The starting design was a 64-residue helical minibinder, modelled against an acyl-CoA thioesterase from Bacteroidia.

Target sequence: MRKRKSLMDKAALVSRTNVRIRFSETDAMGIVWHGNYARFFEDGREAFGHEFGLDYMSVRNEGYTIPVVEMTCSYRKSLTFGEEITVVTGLVPCEAAKIQFEYAIYRASDNELMASGSTVQVFLDLEGQLQLVCPGFYQQWKRKWNII

Starting binder: QDFRERYRFYIILVELLEDPMKNGSPSEAIRALEEFLARVRDEGDPEAIRVVEQALEQLKRRAQ

This is the structural model for those sequences.
């Protein structure tokens, strides 16, 4: 089965955060359940947003929400309880009214690549209306960080 | 309305409009969306039709 190619090397901004794997995130064999990788990606987005000023609360204060509408994950190696991971989250710039994130999950002890993936978010106003053009605040944010 | 049932169309819409909006032509974006709506109507999916119609109305208002 062909693996999706990562766009991380095209990321304009990158954030890194460490996450410790909890017992509740593992199955009966002590292996991280594949569904919890979405939570690790969310931790990455939250750290990214806090670092660069694009967190959900900041976006909501501008009058928008940014739901995830697509996610991919490639599971390369198993993670177990008690391990620490580094979640690398990169924003890939684009002209469309969307936010493309790339993720790489490294085992902190040896920097082995354990998983990779992506998410796409769109902008909705607070009434739930899809925004077809980048909101003005997001264009200003991209200029602030020299993405455009 | 249930926003989660509409997510599969949102990325299609924003990517469909990337090139027309990049070129700064609201008329081209409206035409592209009207052509997409015609195809969606042929398939008969009421949720897809509603999402695309709402997007078209938004775009026409911006062009006014």
């Amino acid at each position: 089965m062909r693996k999706r190619k990562s766009l991380m090397d095209k990321a304009a901004l990158v954030s890194r955060t460490n996450v410790r794997i909890r017992f509740s995130e593992t199955d009966a064999m002590g292996i991280v359940w594949h569904g919890n990788y979405a939570r690790f990606f969310e931790d990455g987005r939250e750290a990214f947003g806090h670092e660069f000023g694009l967190d959900y609360m900041s976006v909501r204060n501008e009058g928008y929400t940014i739901p995830v509408v697509e996610m991919t994950c490639s599971y390369r190696k198993s993670l177990t309880f008690g391990e620490e991971i580094t979640v690398v989250t990169g924003l890939v710039p684009c002209e469309a009214a969307k936010i493309q994130f790339e993720y790489a999950i490294y085992r902190a002890s040896d920097n082995e690549l354990m998983a990779s993936g992506s998410t796409v978010q769109v902008f909705l106003d607070l009434e739930g209306q899809l925004q077809l053009v980048c909101p003005g605040f997001y264009q200003q944010w991209k200029r602030k960080w020299n993405i455009i | 309305q249930d926003f989660r049932e509409r997510y599969r169309f949102y990325i299609i819409l924003v990517e469909l409009l990337e090139d027309p909006m990049k070129n700064g032509s609201p008329s081209e974006a409206i035409r592209a969306l009207e052509e997409f709506l015609a195809r969606v109507r042929d398939e008969g999916d009421p949720e897809a039709i509603r999402v695309v119609e709402q997007a078209l109305e938004q775009l026409k208002r911006r062009a006014q």

All structures and binding outcomes described here were computed, and none was measured. Residues numbered up to 64 are the binder's, and all higher numbers are the target's.

Helix 1 lay across the target's strands and loops. Its Y7 rested on P67, V68 and V69, and I11 on E70 and V120, while Y10, L13 and V14 gathered around L130. E15 formed a salt bridge with K98, L17 touched L132, and E18 and K22 lay against the loop at E95. Helix 3 met the target's L130 to V133 stretch through A55, Q58, L59 and R62. Each round altered the template, meaning the best design so far.

## Round 1

With R4E, Y7K, M21Q and Q54R, the binder was predicted to rank below the template. Y7 had covered the target's P67 to V69, whereas R4 had no lasting contact, and M21 and Q54 only grazed V133 and Q129. The variant could not be placed with confidence, and no single substitution could be blamed.

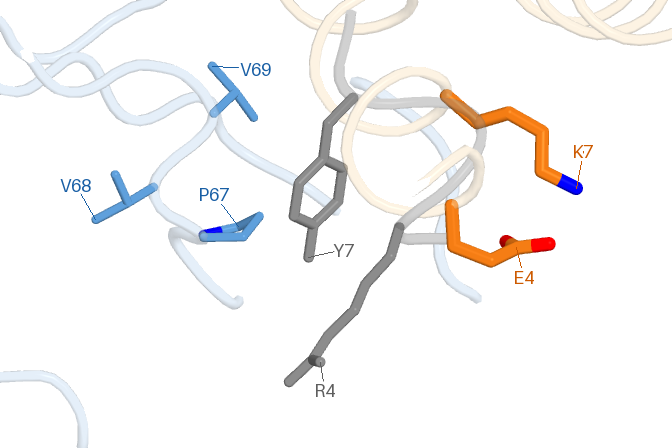
Y7K and R4E on the earlier pose near target P67, V68 and V69, with old side chains gray, new ones orange and target residues blue. In every panel, a dashed line is a polar contact in that particular model; the text follows the consensus of the predictions, so the two can differ.

## Round 2

The predicted effect of E18M was weaker binding. E18, on helix 1, had lain against the target's E95 and A96, and the methionine variant found no reliable pose. Methionine is similar in length but lacks the carboxylate, suggesting that this loop preferred a polar partner.

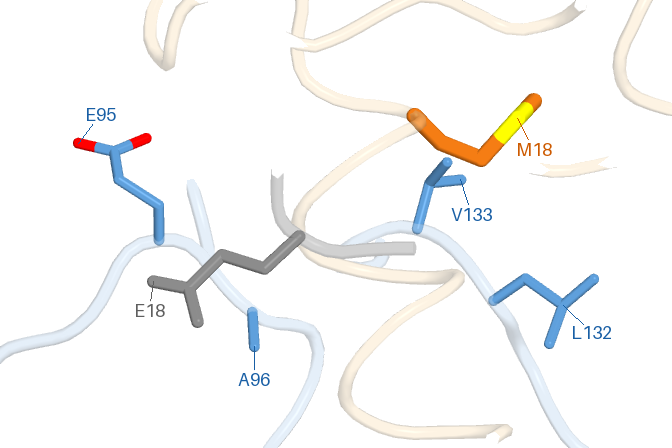
E18M on the earlier pose, with target E95, A96, L132 and V133.

## Round 3

When the binder took on F3Y, its modelled engagement with the target was impaired. The substitution added only a hydroxyl near the start of helix 1, yet the binding mode became uncertain. F3 had made no consistent contact, so the contacts did not explain this.

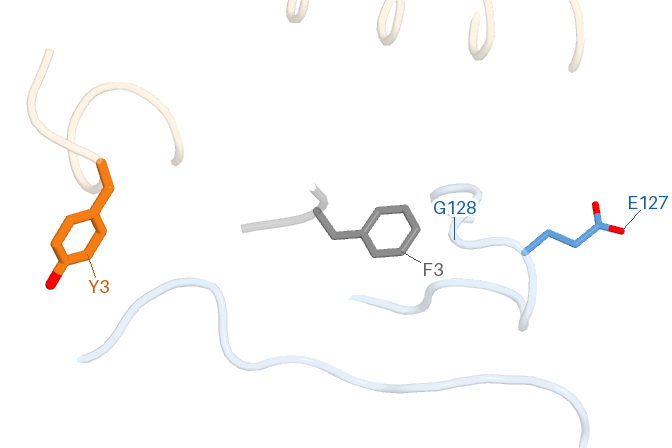
F3Y on the earlier pose, near target E127 and G128.

## Round 4

The predicted affinity of the Y10M, E15L, L16I and P20A variant came out behind the template's, with no dependable pose. L16 and P20 had not engaged the target, but Y10 had covered V122, L124 and L130, and E15 had paired with K98. Losing the aromatic ring or the salt bridge may have been responsible.

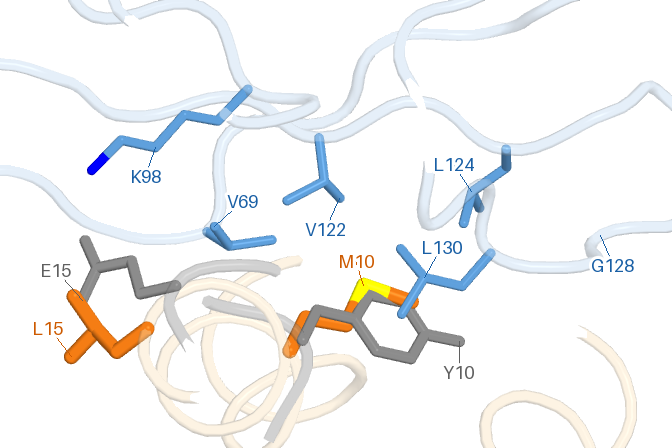
Y10M and E15L with target V69, K98, V122, L124, G128 and L130.

## Round 5

The binder with Y7K, Y10M, E15L and M21Q was a weaker predicted hit than the template, and its placement was unresolved. It shared Y10M and E15L with round 4, again giving up the ring over the target's L130 and the charge facing K98. That added suspicion to the pair without isolating either.

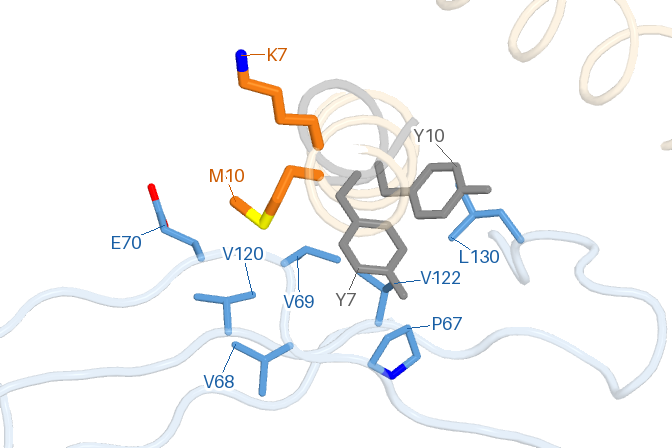
Y10M and Y7K on the earlier pose, with target P67 to E70, V120, V122 and L130.

## Round 6

F3L counted as a big winner for predicted binding and became the template. Neither phenylalanine nor leucine held a steady contact, so the effect was presumably indirect, perhaps through how the helices settled. On helix 3, V51 gained packing against the target's L130 and L132, and Q54 a hydrogen bond to Q129. Meanwhile Y7 left P67, E15 stopped packing against K98, and Q58 lost its bond to the L130 backbone.

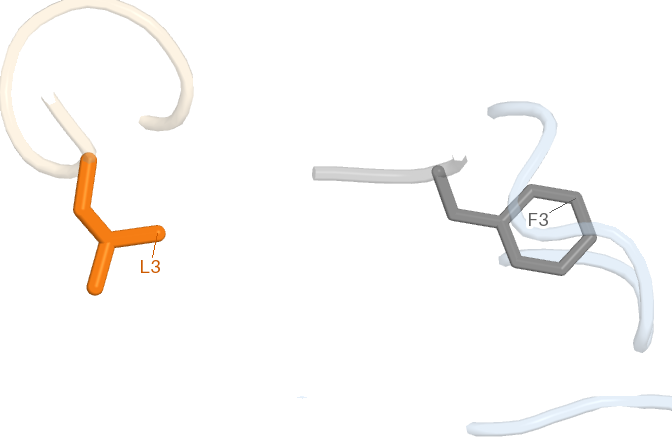
F3L with the old binder laid onto the new pose and no target residue close enough to draw.

## Round 7

With I11L, L13K and K22E, the modelled binder ranked far below the template and had no trustworthy pose. I11 had touched the target's V69 and E70, L13 had touched L130, and K22 had touched E95. I11L was conservative, but L13K put a charge at a hydrophobic contact and K22E set acid beside acid. Either could have been costly.

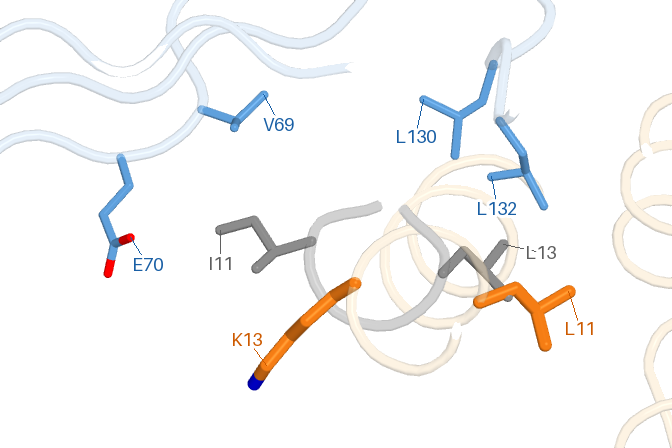
I11L and L13K on the earlier pose, with target V69, E70, L130 and L132.

## Round 8

The computed effect of R62E was much weaker binding, with no settled placement. R62, at the end of helix 3, had only brushed the target's V133 and C134, too little to explain so large a loss. Reversing the charge may have upset the wider electrostatics or the helix end itself.

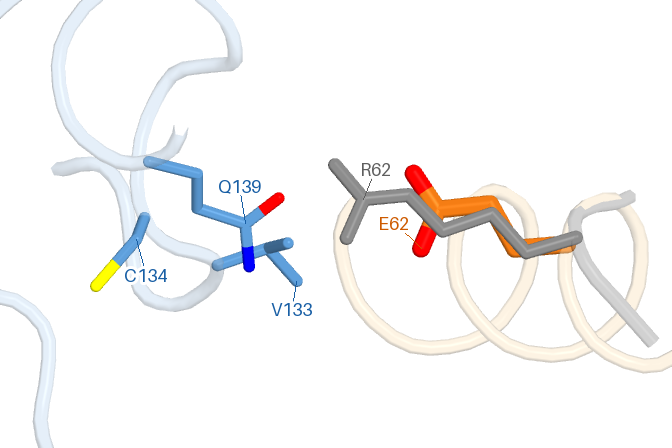
R62E on the earlier pose, with target V133, C134 and Q139.

## Round 9

When the binder took on Y7K, M21L and A55G, its predicted engagement was enhanced, and all three were carried forward. K7 kept the tyrosine's contact with the target's V69 and added a hydrogen bond to the V68 backbone, which suits a long carbon chain ending in an amine. L21 rested on E95, which methionine had only skimmed, while G55 largely withdrew from L132.

Elsewhere, L33 on helix 2 reached L132, and E15 packed against K98 again, though close to the like-charged E70. The V51 contact with L132, the Q54 bond to Q129 and the Q58 contact with V133 were lost. The gain belonged to the set, but it showed that Y7K, also present in rounds 1 and 5, could be accommodated.

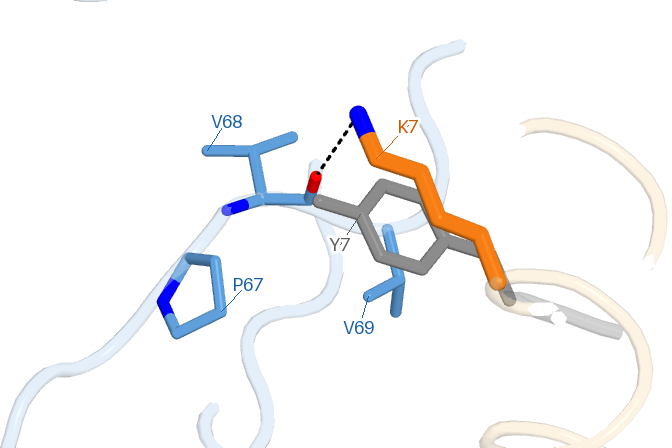
Y7K beside target P67, V68 and V69.

## Round 10

The modelled affinity of the V14R, E15F, E18R and R62Y variant came out far behind the template's, with no convincing pose. V14 had nestled among the target's A96, A97, K98 and L130, probably a poor place for a long cation. The other substitutions removed E15's salt bridge to K98, the glutamate through which position 18 bonded to the E95 and A96 backbone, and the arginine against V133.

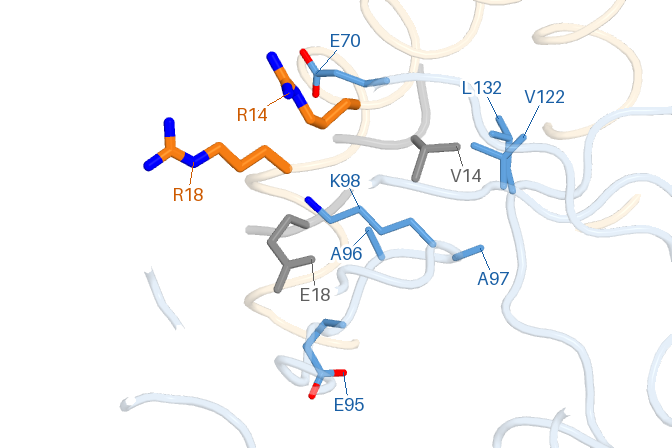
V14R and E18R on the earlier pose, with target E70, E95 to K98, V122 and L132.

## Round 11

The binder with Y10F, E18F, L21H and G55W was a much weaker predicted hit and could not be docked reliably. Y10F kept a ring for the target's L124 and L130, but phenylalanine at 18 had no side-chain group to bond with the loop backbone. L21H altered the contact with E95, and tryptophan at 55 may have crowded L132.

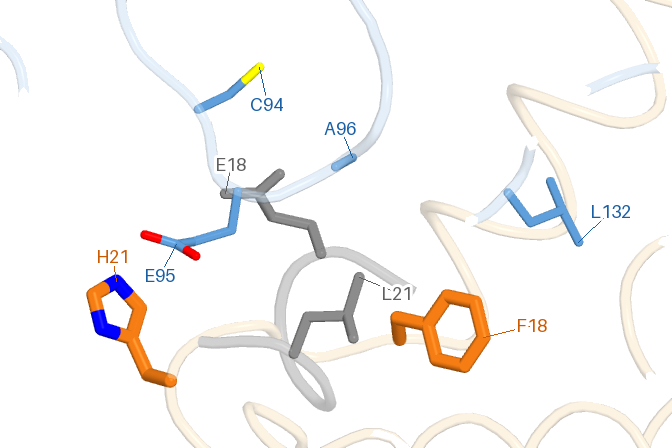
E18F and L21H on the earlier pose, with target C94, E95, A96 and L132.

## Round 12

K7R, L13Q, E18N and L21H together counted as a heavy loser for predicted binding, leaving the pose in doubt. K7R kept the charge by the target's V68, while L13Q and L21H put polar groups where leucines had met L130 and E95. Asparagine at 18, shorter and uncharged, may have failed to reproduce the glutamate's backbone bonds.

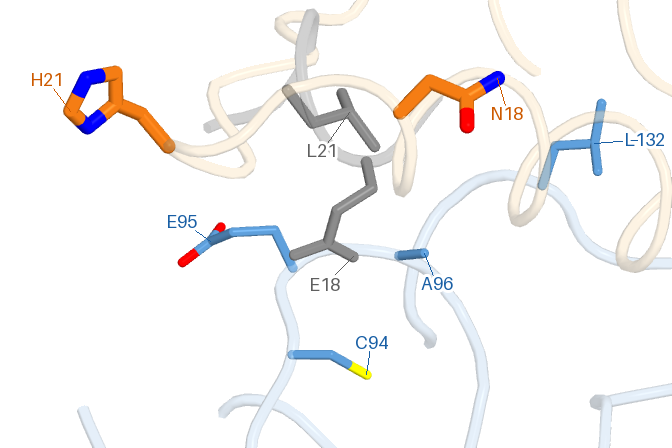
E18N and L21H on the earlier pose, with target C94, E95, A96 and L132.

## Round 13

With L3R, I11L, I30V and L59I, the binder ranked above the template in the predictions and replaced it. L11 kept the contacts with the target's V69 and E70 and also reached V120. Position 59 shifted from V133 to L132, which L13 now touched too. Positions 3 and 30 had no steady contact before or after. Fuller hydrophobic packing was a plausible cause, though no substitution was tested alone.

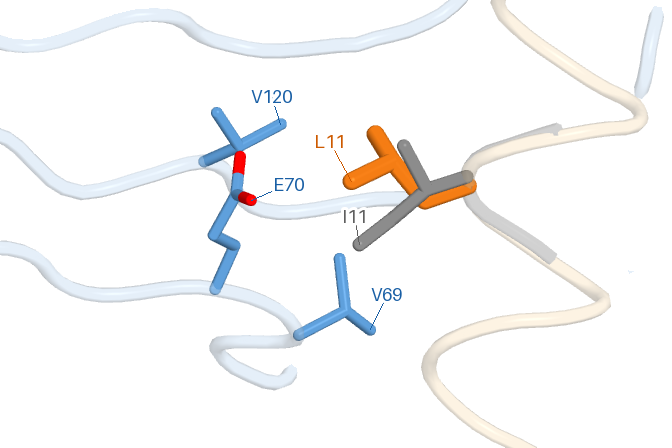
I11L with target V69, E70 and V120.

## Round 14

The expected effect of L11V, E18K, K22D and Q58K was far weaker binding, and no firm pose emerged. Valine shortened the side chain that had reached the target's V120, and K22D placed an acid by E95. E18 and Q58 had both bonded to target backbone, Q58 at L130 and L132, and lysine cannot accept hydrogen bonds as they can.

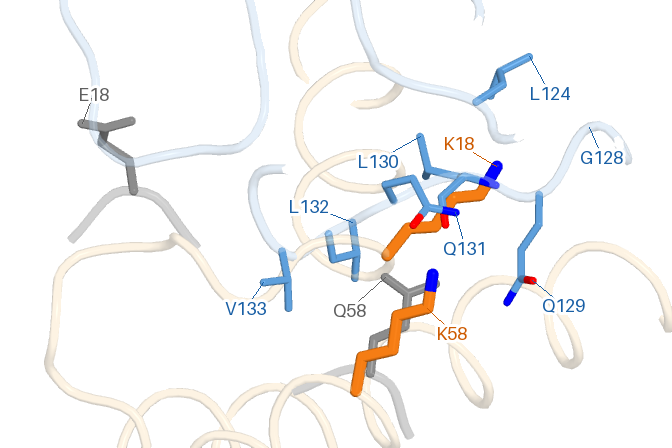
E18K and Q58K on the earlier pose, with target L124 and G128 to V133.

## Round 15

When the binder took on F9V, E15L, K22E and A63L, its predicted engagement was severely impaired and its position became uncertain. F9 and A63 had made no regular target contact. The likelier causes were electrostatic, since E15L removed the salt bridge to the target's K98 and K22E again brought a negative charge toward E95.

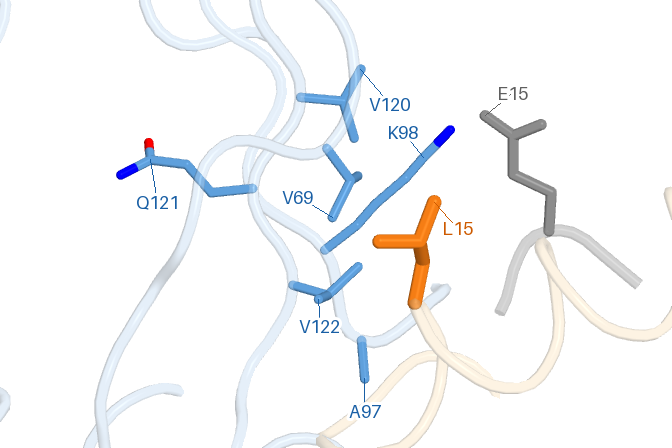
E15L on the earlier pose, with target V69, A97, K98 and V120 to V122.

## Round 16

The computed affinity of the K7H, L11F, E18Q and L33M variant came out far behind the template's, without a credible pose. Histidine may have fallen short of the target's V68 backbone, phenylalanine added bulk by V69 and V120, and methionine replaced a leucine against L132. E18Q kept the glutamate's shape but not its charge, which might have mattered at the E95 loop.

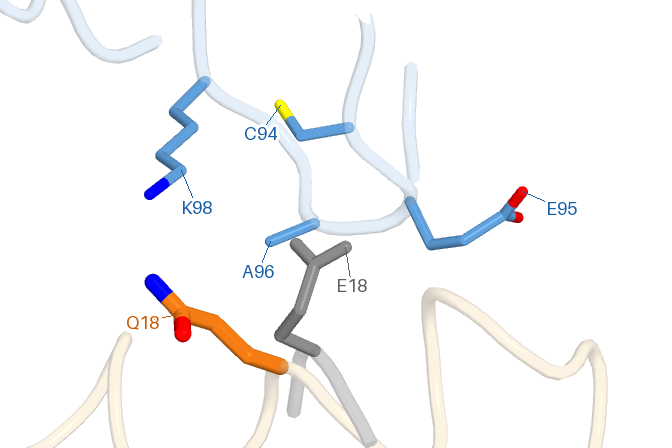
E18Q on the earlier pose, with target C94, E95, A96 and K98.

## Round 17

The binder with Q54D was predicted to be a comparable hit to the template, which stayed unchanged. Glutamine and aspartate both rested against the target's Q129, suggesting that this helix 3 position tolerated a shorter, charged side chain.

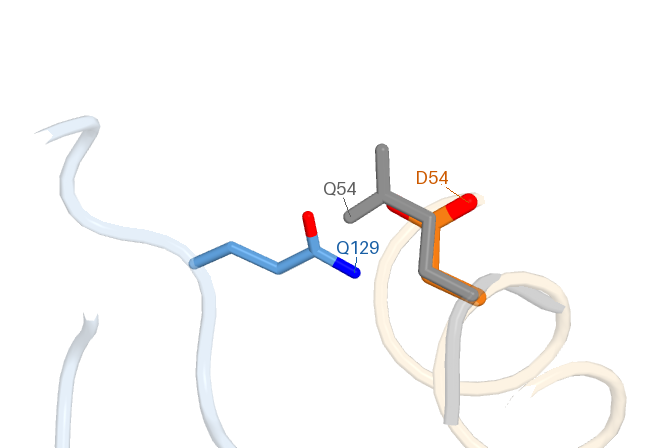
Q54D beside target Q129.

## The final design and the target's preferences

The best design came from round 13 and ranked far above the start for predicted binding, with a confidently modelled interface. It differed from the start by F3R (by way of leucine), Y7K, I11L, M21L, I30V, A55G and L59I.

Final binder: QDRRERKRFYLILVELLEDPLKNGSPSEAVRALEEFLARVRDEGDPEAIRVVEQGLEQIKRRAQ

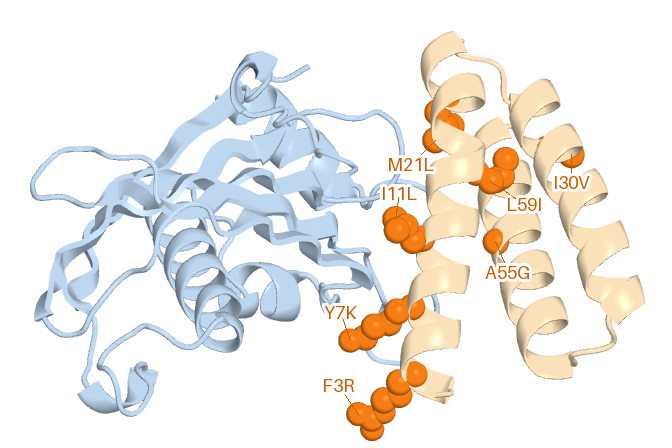
The final complex, with the target pale blue, the binder pale orange and the side chains that differ from the start as orange spheres.

The predictions favored hydrophobic cover for the target's L130 and L132, supplied by the binder's Y10, L13, V14, L17, L33, V51 and I59, with L11 against V69 and V120. Around this they favored specific polar partners: K7 for the V68 backbone, E15 for K98, E18 for the E95 and A96 backbone, and Q58 for the L130 and L132 backbone. L21 and K22 flanked E95, and R62 met V133.

The clearest changes to avoid were E18M and R62E, each predicted to weaken binding on its own, and every other replacement of E18 also came in a losing variant. Combined substitutions argued less firmly against removing the acid at 15, placing an acid at 22, making 13 or 14 polar, or adding bulk at 11 or 55. Position 54 accepted aspartate. Position 3 mattered despite making no steady contact, with leucine strongly favored over phenylalanine, tyrosine disfavored, and arginine accepted as part of a set.